# Reading side-chain changes in a minibinder for a bacterial glycosyltransferase

The target is a bacterial glycosyltransferase family 2 protein.

Target sequence: MVEQQGGTALKETAWYLEVYEKENPLVTVCIPTYNRSNLLIERSLKSILKQTYLHLEIIVIGDHCTDDTAVRIQALGDSRIRFENLPQRGQYPSEPRQRWLVAGSFPSNRALELASGDFVTHLDDDDEFVPERIEKLVRYAQATKADLVFHPFYHELYPDYWDMNRAEALECNRVTTSSIFYHKWLKGVHWDPGCYLWNEPGDWNRIRRMIVLGIQSVRYPEPLTIHFKEGGNGHV

Starting minibinder sequence: MTRRERVAELTSRTLDVILREAARAGLMPQVRNPDSFPSLEARAAFLQRVYEAYKDDPEYQELARQLRAI

Here is the predicted structure of the unmutated complex.
Amino acid sequence: MVEQQGGTALKETAWYLEVYEKENPLVTVCIPTYNRSNLLIERSLKSILKQTYLHLEIIVIGDHCTDDTAVRIQALGDSRIRFENLPQRGQYPSEPRQRWLVAGSFPSNRALELASGDFVTHLDDDDEFVPERIEKLVRYAQATKADLVFHPFYHELYPDYWDMNRAEALECNRVTTSSIFYHKWLKGVHWDPGCYLWNEPGDWNRIRRMIVLGIQSVRYPEPLTIHFKEGGNGHV
Amino acid sequence: MTRRERVAELTSRTLDVILREAARAGLMPQVRNPDSFPSLEARAAFLQRVYEAYKDDPEYQELARQLRAI
Repeated sequence: MVEQQGGTALKETAWYLEVYEKENPLVTVCIPTYNRSNLLIERSLKSILKQTYLHLEIIVIGDHCTDDTAVRIQALGDSRIRFENLPQRGQYPSEPRQRWLVAGSFPSNRALELASGDFVTHLDDDDEFVPERIEKLVRYAQATKADLVFHPFYHELYPDYWDMNRAEALECNRVTTSSIFYHKWLKGVHWDPGCYLWNEPGDWNRIRRMIVLGIQSVRYPEPLTIHFKEGGNGHV
Repeated sequence: MTRRERVAELTSRTLDVILREAARAGLMPQVRNPDSFPSLEARAAFLQRVYEAYKDDPEYQELARQLRAI
């Protein structure tokens, strides 16, 4: 008899199993942001507020924002949104490539600390969910009993030139943080802000650590997020 | 500490033990690049080798016991 890896004992507990049995599980959406209030409000949060699935906890963490982000979030008046601004900027490397690899790690880790949902997912402050994304992913996770669901996404290769990453496997460059949706037990896997030392993107560094922990992942076949070219991690 | 916070802590500590024991077993090159396997079956076999490296570790076993008690 082959014993299961890592989380086997946890996965037999009522605490673990209950998310698959709830009619309306809570989903936490984590959004790191830094001084991009226009894109955050008009693109990212707008797409979350248009979701067909309504039982959301929306956690926006500013990486010490100095723009009107807090005021604009308050003006939305949606009680599901929680904004917290970090007391200081994240300490990222100054070299642009290294900074890009780990930008957003500090606010993302704070959002994980606050997350209370049965499932957790993420959206960058310049990207967009399709309207049925969360509803489809909840239903699929419950039907398959998966720890983590990943899916294809549209991405802008050049201005106004779009392609689809088919996300054929849970592999580097086939998934992003905004293309995964996972069981609350995985919030214990934090971003490593130092992974630039291995020239490794922060989102992949985190996902590969989930893989060795022994997750059961499944692919949802439809693209559910839209990733714009100008938005990357360049503003952190 | 809430149950959610306790599970997150235990999961983080479990991951640290797994990576430590994988390193001791010489498995870290494949851990850092698991997408280099030729098939899902090959990846599953590798992950089983990682499990064999840590399954008997006393710290891992105590963490597993605490996770069962959640």

All structures and binding outcomes here are computed predictions, and none has been measured in an experiment.

## P34L

The binder's P34 sits in a loop and rests against the target's W204 and R208. What happens when this rigid proline becomes a larger, more flexible leucine?

Predicted binding is much weaker, and the starting design remains the current lead. The binder adopts a different pose, in which L34 finds no lasting partner. Losing proline's restraint on the loop may contribute in this sequence, but the contacts alone do not explain the move.

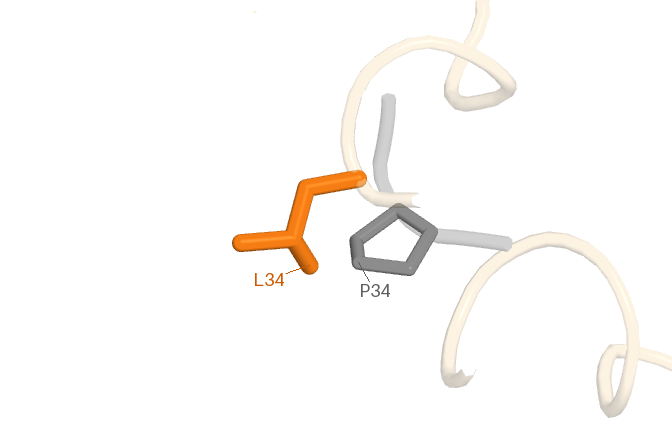
P34L, with the old binder laid onto the new pose, the old side chain gray and the new one orange; target residues, blue in other close-ups, are too distant to be drawn. These views use one predicted model apiece and draw its polar contacts as dashes; only those that persist from model to model count as bonds in the text.

## A8N

A8, in the binder's first helix, only grazes the target's K187 and G188. How does a polar asparagine fare there?

The change is predicted to impair binding and is dropped. N8 lightly brushes the target's W15 and K187, and the pose shifts. The binder's T11 and L15 gain contacts, but its R3 leaves W15 and its R4 leaves K187. Asparagine suits a helix less well than alanine, which may unsettle this stretch.

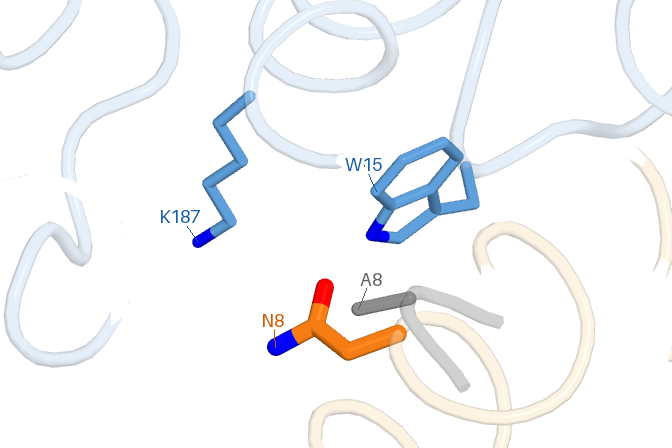
A8N near the target's W15 and K187, with the old binder laid onto the new pose.

## R32L

R32, in the binder's second helix, lies against the target's R208, bringing positive charges close together. What follows if an uncharged leucine takes its place?

This step is expected to hurt badly, and the arginine stays. The variant cannot be placed on the target with confidence, so there are no new contacts to read. Perhaps the packing between the arginines outweighs their repulsion. Nearby like charges are not always a flaw to remove.

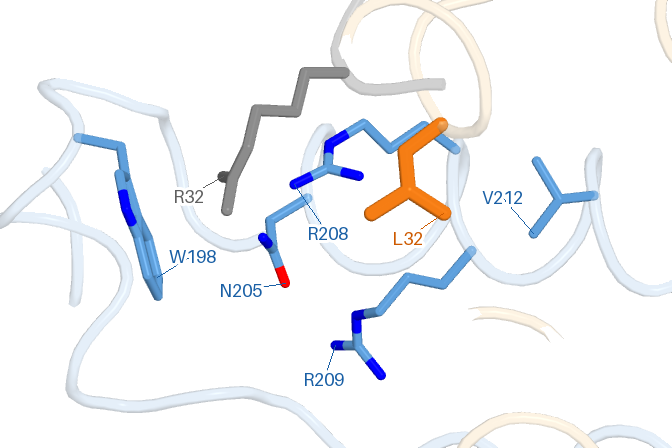
R32L laid onto the earlier pose, among the target's W198, N205, R208, R209 and V212.

## Y51A

The binder's Y51, in the third helix, leans on Q5 near the target's N-terminus. What does trimming it to alanine do?

Predicted binding becomes far weaker, so the change is set aside. No reliable pose emerges. A methyl group cannot cover the surface that a tyrosine ring does, and the ring may also support the binder's own fold.

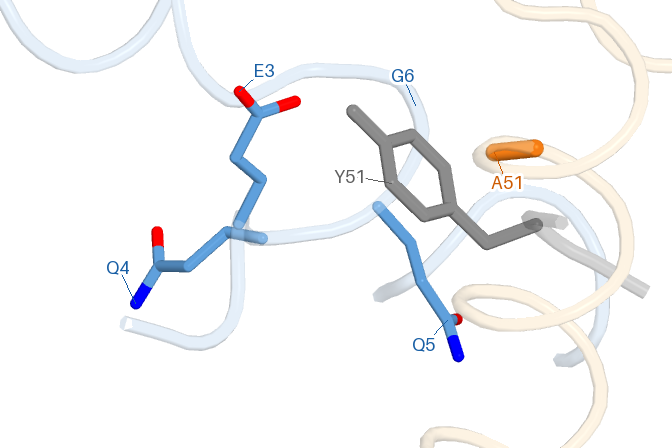
Y51A laid onto the earlier pose, beside the target's E3, Q4, Q5 and G6.

## L47Q

Also in the binder's third helix, L47 nestles against I211 and V212 on a target helix. How does glutamine, similar in size but polar, compare?

It is predicted to be strongly deleterious, and leucine is retained. The binder takes another pose, where Q47 merely skims the target's Y158. The likely reason is that the hydrocarbon side chains of I211 and V212 offer an amide no hydrogen bonds to replace those it makes with water.

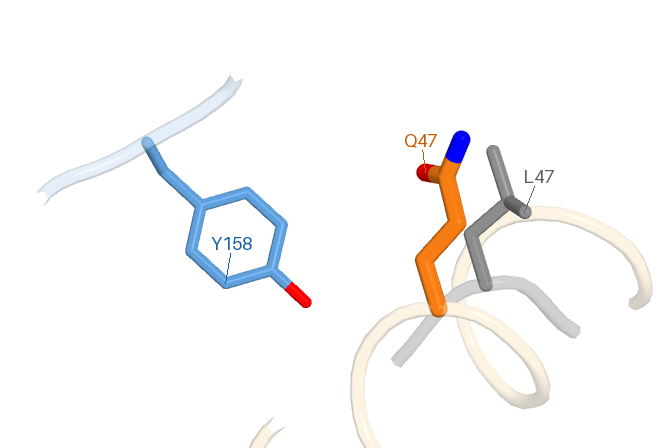
L47Q near the target's Y158, with the old binder laid onto the new pose.

## L47Y

Suppose the binder's L47 becomes tyrosine instead. What does a large aromatic side chain do where leucine meets the target's I211 and V212?

Predicted binding is weaker than for the current lead, which stays, though the loss is smaller than with glutamine. The pose again differs, leaving Y47 in faint contact with the target's Y161. The ring is probably a poorer match in shape for the patch that leucine covers.

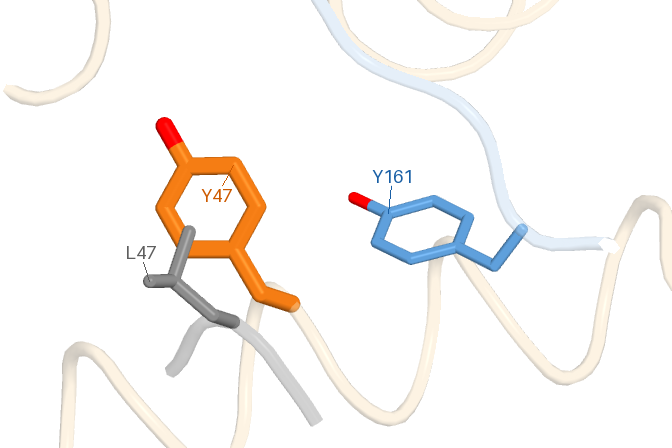
L47Y near the target's Y161, with the old binder laid onto the new pose.

## Y51Q

This step swaps the binder's Y51, which rests on the target's Q5, for glutamine. How does a side chain with hydrogen-bonding groups but no ring perform?

The change is predicted to impair binding severely and is not kept. As with alanine, the binder's placement is uncertain. Together the two variants suggest that the bulk of the ring matters and that polarity cannot replace it.

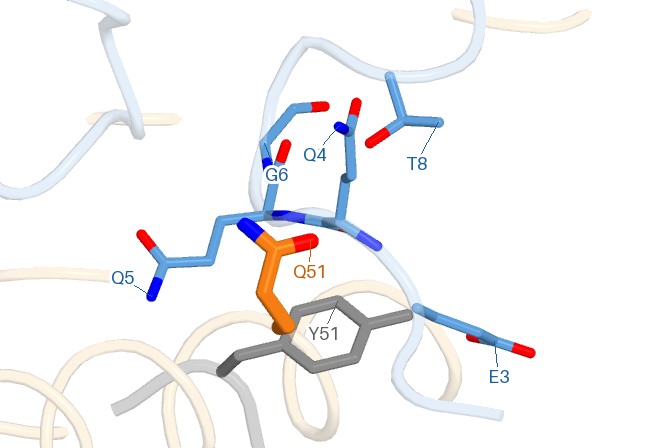
Y51Q laid onto the earlier pose, beside the target's E3, Q4, Q5, G6 and T8.

## R4D

R4, in the binder's first helix, hydrogen-bonds to the backbone of the target's S116, lies against S116 and K187, and sits near the positive K184. What comes of reversing its charge with aspartate?

Predicted binding is stronger, and the R4D variant becomes the current lead. D4 gives up the old contacts, forms a salt bridge with the target's K184 and a hydrogen bond to W15, and fits against both. Turning repulsion into attraction beside a lysine plausibly accounts for much of the gain.

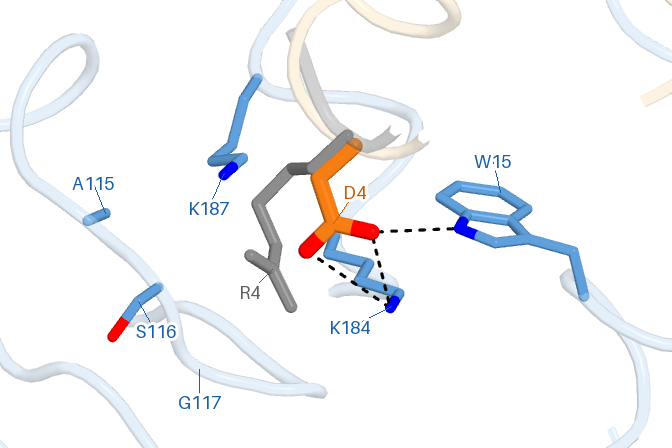
R4D among the target's W15, A115, S116, G117, K184 and K187.

## Y60K

Y60, in the binder's fourth helix, makes only glancing contact with the target's Q4, Q5 and G6. What is the effect of a flexible, charged lysine here?

It is expected to hurt greatly, so tyrosine stays. The variant has no dependable pose. Such light contacts do not explain so large a loss, although the ring might help hold the binder's helices together.

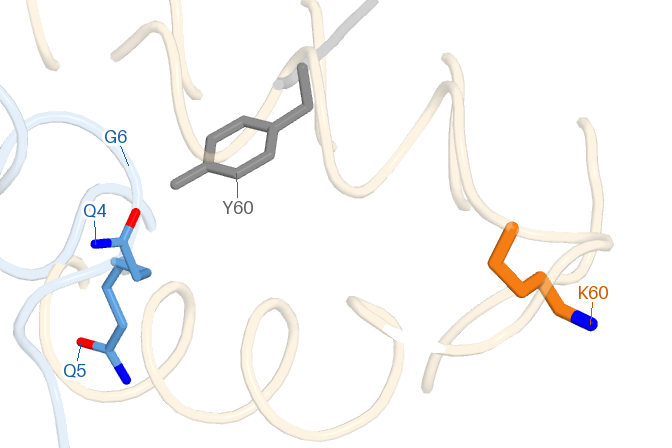
Y60K laid onto the earlier pose, next to the target's Q4, Q5 and G6.

## L19F

In the current lead, L19 of the first helix just reaches the target's R209 and V212. What happens with a bulkier phenylalanine?

The change is predicted to be neutral and is not carried forward. F19 settles more fully against both residues, but the binder's L47 loses contact with the target's I211. The gain in one place may be cancelled by the loss in the other.

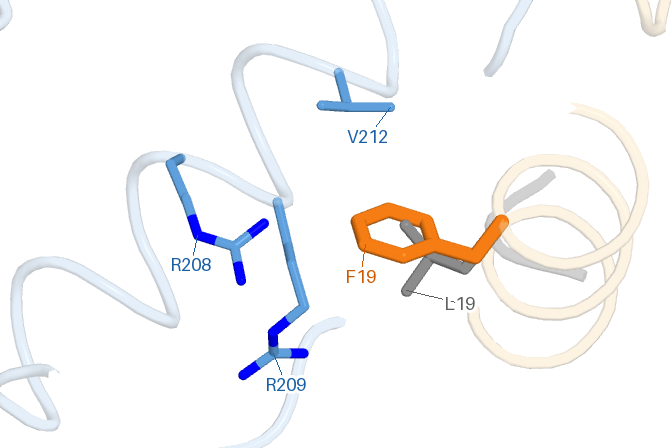
L19F beside the target's R208, R209 and V212.

## R68T

The binder's R68, in the fourth helix, lies against the target's A9. Does a short, uncharged threonine make a difference?

Predicted binding is about the same, and the current lead stands. T68 only brushes the target's A9 and T13, which suggests that neither the arginine's charge nor its packing contributes much.

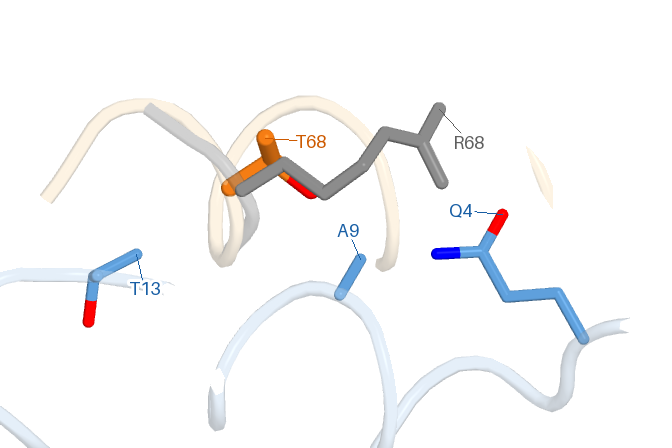
R68T near the target's Q4, A9 and T13.

## T11V

T11, in the binder's first helix, sits against the target's W185 and G188. What if valine replaces it, exchanging a hydroxyl for a methyl group?

This is expected neither to help nor to hurt, and threonine remains. V11 touches the same residues. The site seems to respond to the small, branched shape that both side chains share, with little regard for the hydroxyl.

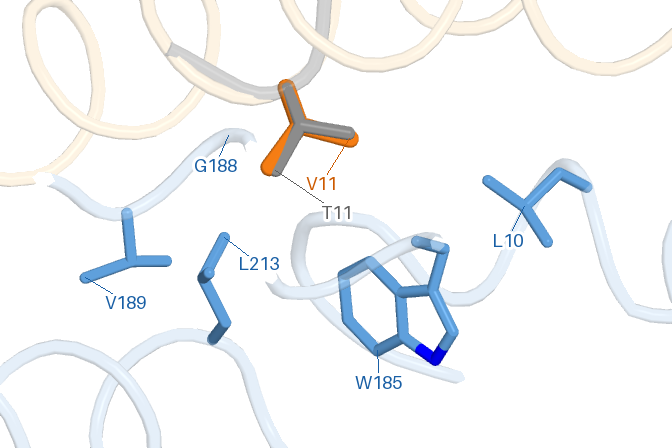
T11V among the target's L10, W185, G188, V189 and L213.

## Y51Q with D4 in place

In the current lead, which carries R4D, Y51 rests on the target's Q4 as well as Q5. How does glutamine fare in this setting?

Once more predicted binding is far weaker, and the change is dropped. Q51 keeps only a slight touch on Q4, and the pose shifts. The binder's first helix gains contacts with the target's V212 and L213, but its P34 leaves W204, its L47 leaves I211, and its R43 loses a hydrogen bond to the L170 backbone. The ring may therefore help seat the loop and third helix.

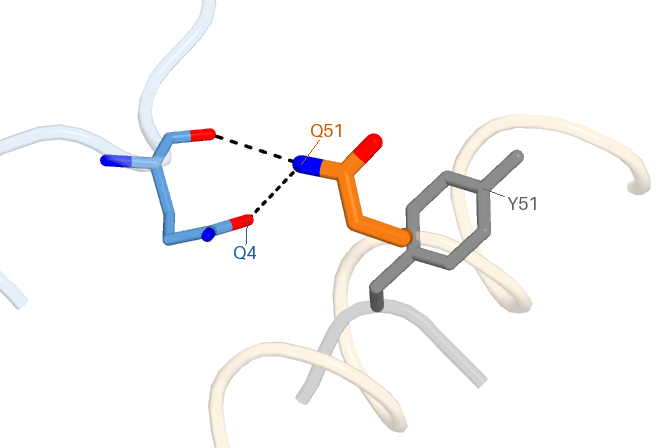
Y51Q near the target's Q4, with the old binder laid onto the new pose.

## I18P

I18, in the binder's first helix, makes a hydrophobic contact with the target's L213. What does proline do in its place?

It is predicted to be highly deleterious, so isoleucine is kept. No trustworthy pose is found. Proline lacks the backbone amide hydrogen that a helix needs, so it probably distorts the helix as well as removing isoleucine's packing. This step cannot separate those effects.

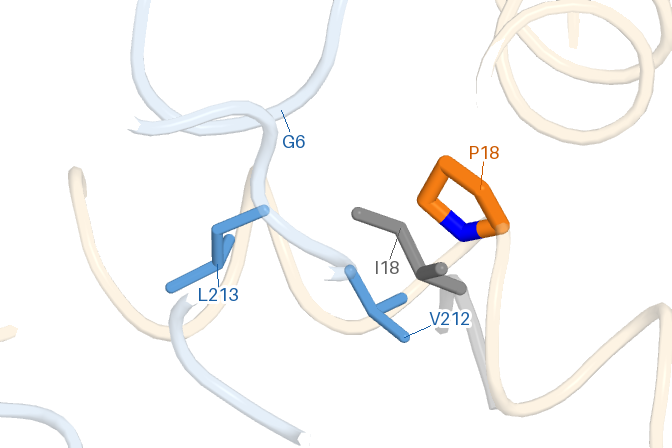
I18P laid onto the earlier pose, near the target's G6, V212 and L213.

## P34L with D4 in place

The binder's loop residue P34 still lies against the target's W204 and R208. What does leucine do here now that the binder carries R4D?

This time the change is predicted to improve binding, and it joins R4D in the current lead. L34 keeps the contact with R208 and trades W204 for I211, a suitable partner for an aliphatic side chain. Only R4D distinguishes this variant from the earlier P34L, so the effect depends on that background. Perhaps D4 secures the pose well enough for a looser loop to be tolerated.

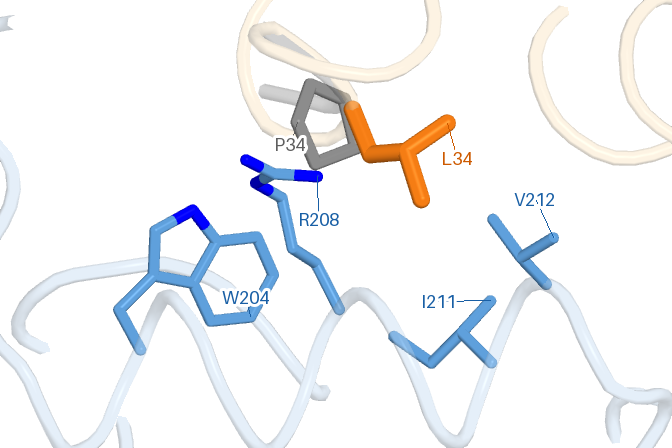
P34L among the target's W204, R208, I211 and V212.

## S12A

The binder's S12, in the first helix, skims the target's G188 and H190. What results from removing its hydroxyl to leave alanine?

Predicted binding is essentially unchanged, and serine stays. A12 retains just a faint contact with G188. The hydroxyl appears to do little at this edge of the interface.

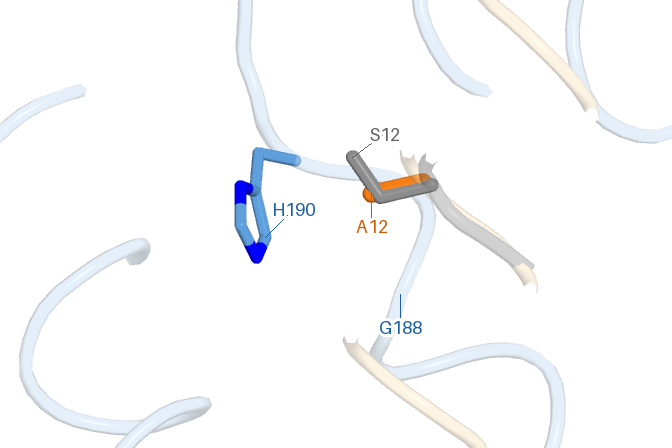
S12A beside the target's G188 and H190.

## L47H

With R4D and P34L in place, the binder's L47 still covers the target's I211 and V212. How does histidine's compact, polar ring compare?

The change is expected to hurt, and the current lead holds. H47 stays against I211 but loses V212. As with glutamine and tyrosine, a more polar side chain of different shape seems to fit this patch less well than leucine.

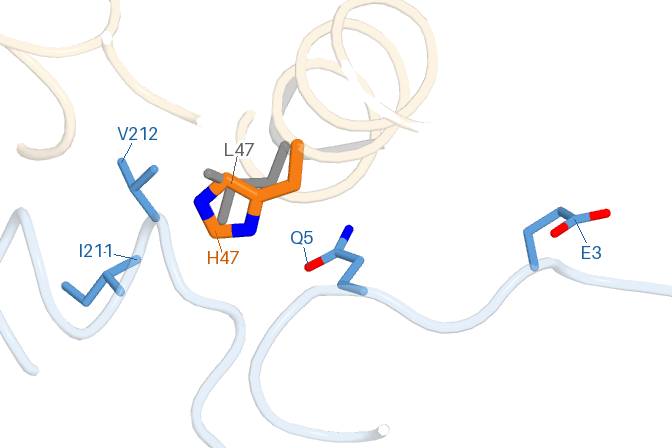
L47H among the target's E3, Q5, I211 and V212.

## The design with R4D and P34L

The best design overall carries R4D and P34L. Its predicted binding is far stronger than that of the start, and its interface is modelled with confidence.

Final sequence: MTRDERVAELTSRTLDVILREAARAGLMPQVRNLDSFPSLEARAAFLQRVYEAYKDDPEYQELARQLRAI

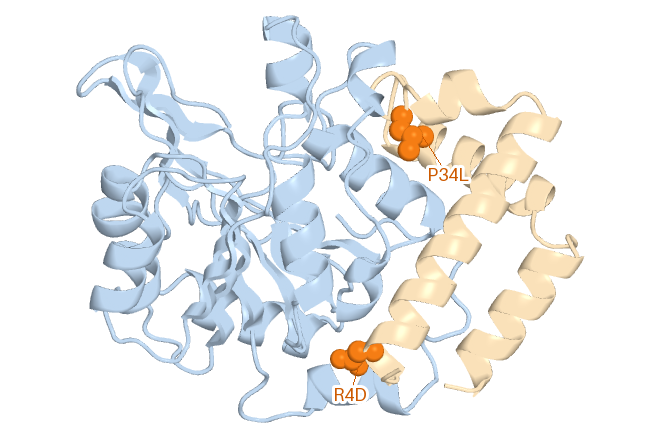
The whole final complex, with the target pale blue, the binder pale orange, and the side chains from R4D and P34L as orange spheres.

## What does this target want from a binder?

The predictions favor aspartate at binder position 4, where it pairs with the target's K184 and hydrogen-bonds to W15. The same helix then presents a largely hydrophobic face: V7 meets the target's L10, W15 and W185, L15 meets V189, R209 and L213, and I18 meets L213. At position 11, threonine and valine serve about equally.

Around the target's R208, I211 and V212, the predictions favor arginine at binder position 32 and leucine at 47. They also favor leucine at 34, but only alongside D4. The binder's R43 adds a hydrogen bond to the target's L170 backbone. Tyrosine is preferred at binder positions 51 and 60, even though neither is a main contact in the final model, while the changes tried at 12, 19 and 68 make little difference.

The predictions argue against proline at binder position 18, asparagine at 8, leucine at 32, polar or aromatic replacements at 47, and loss of the ring at 51 or 60.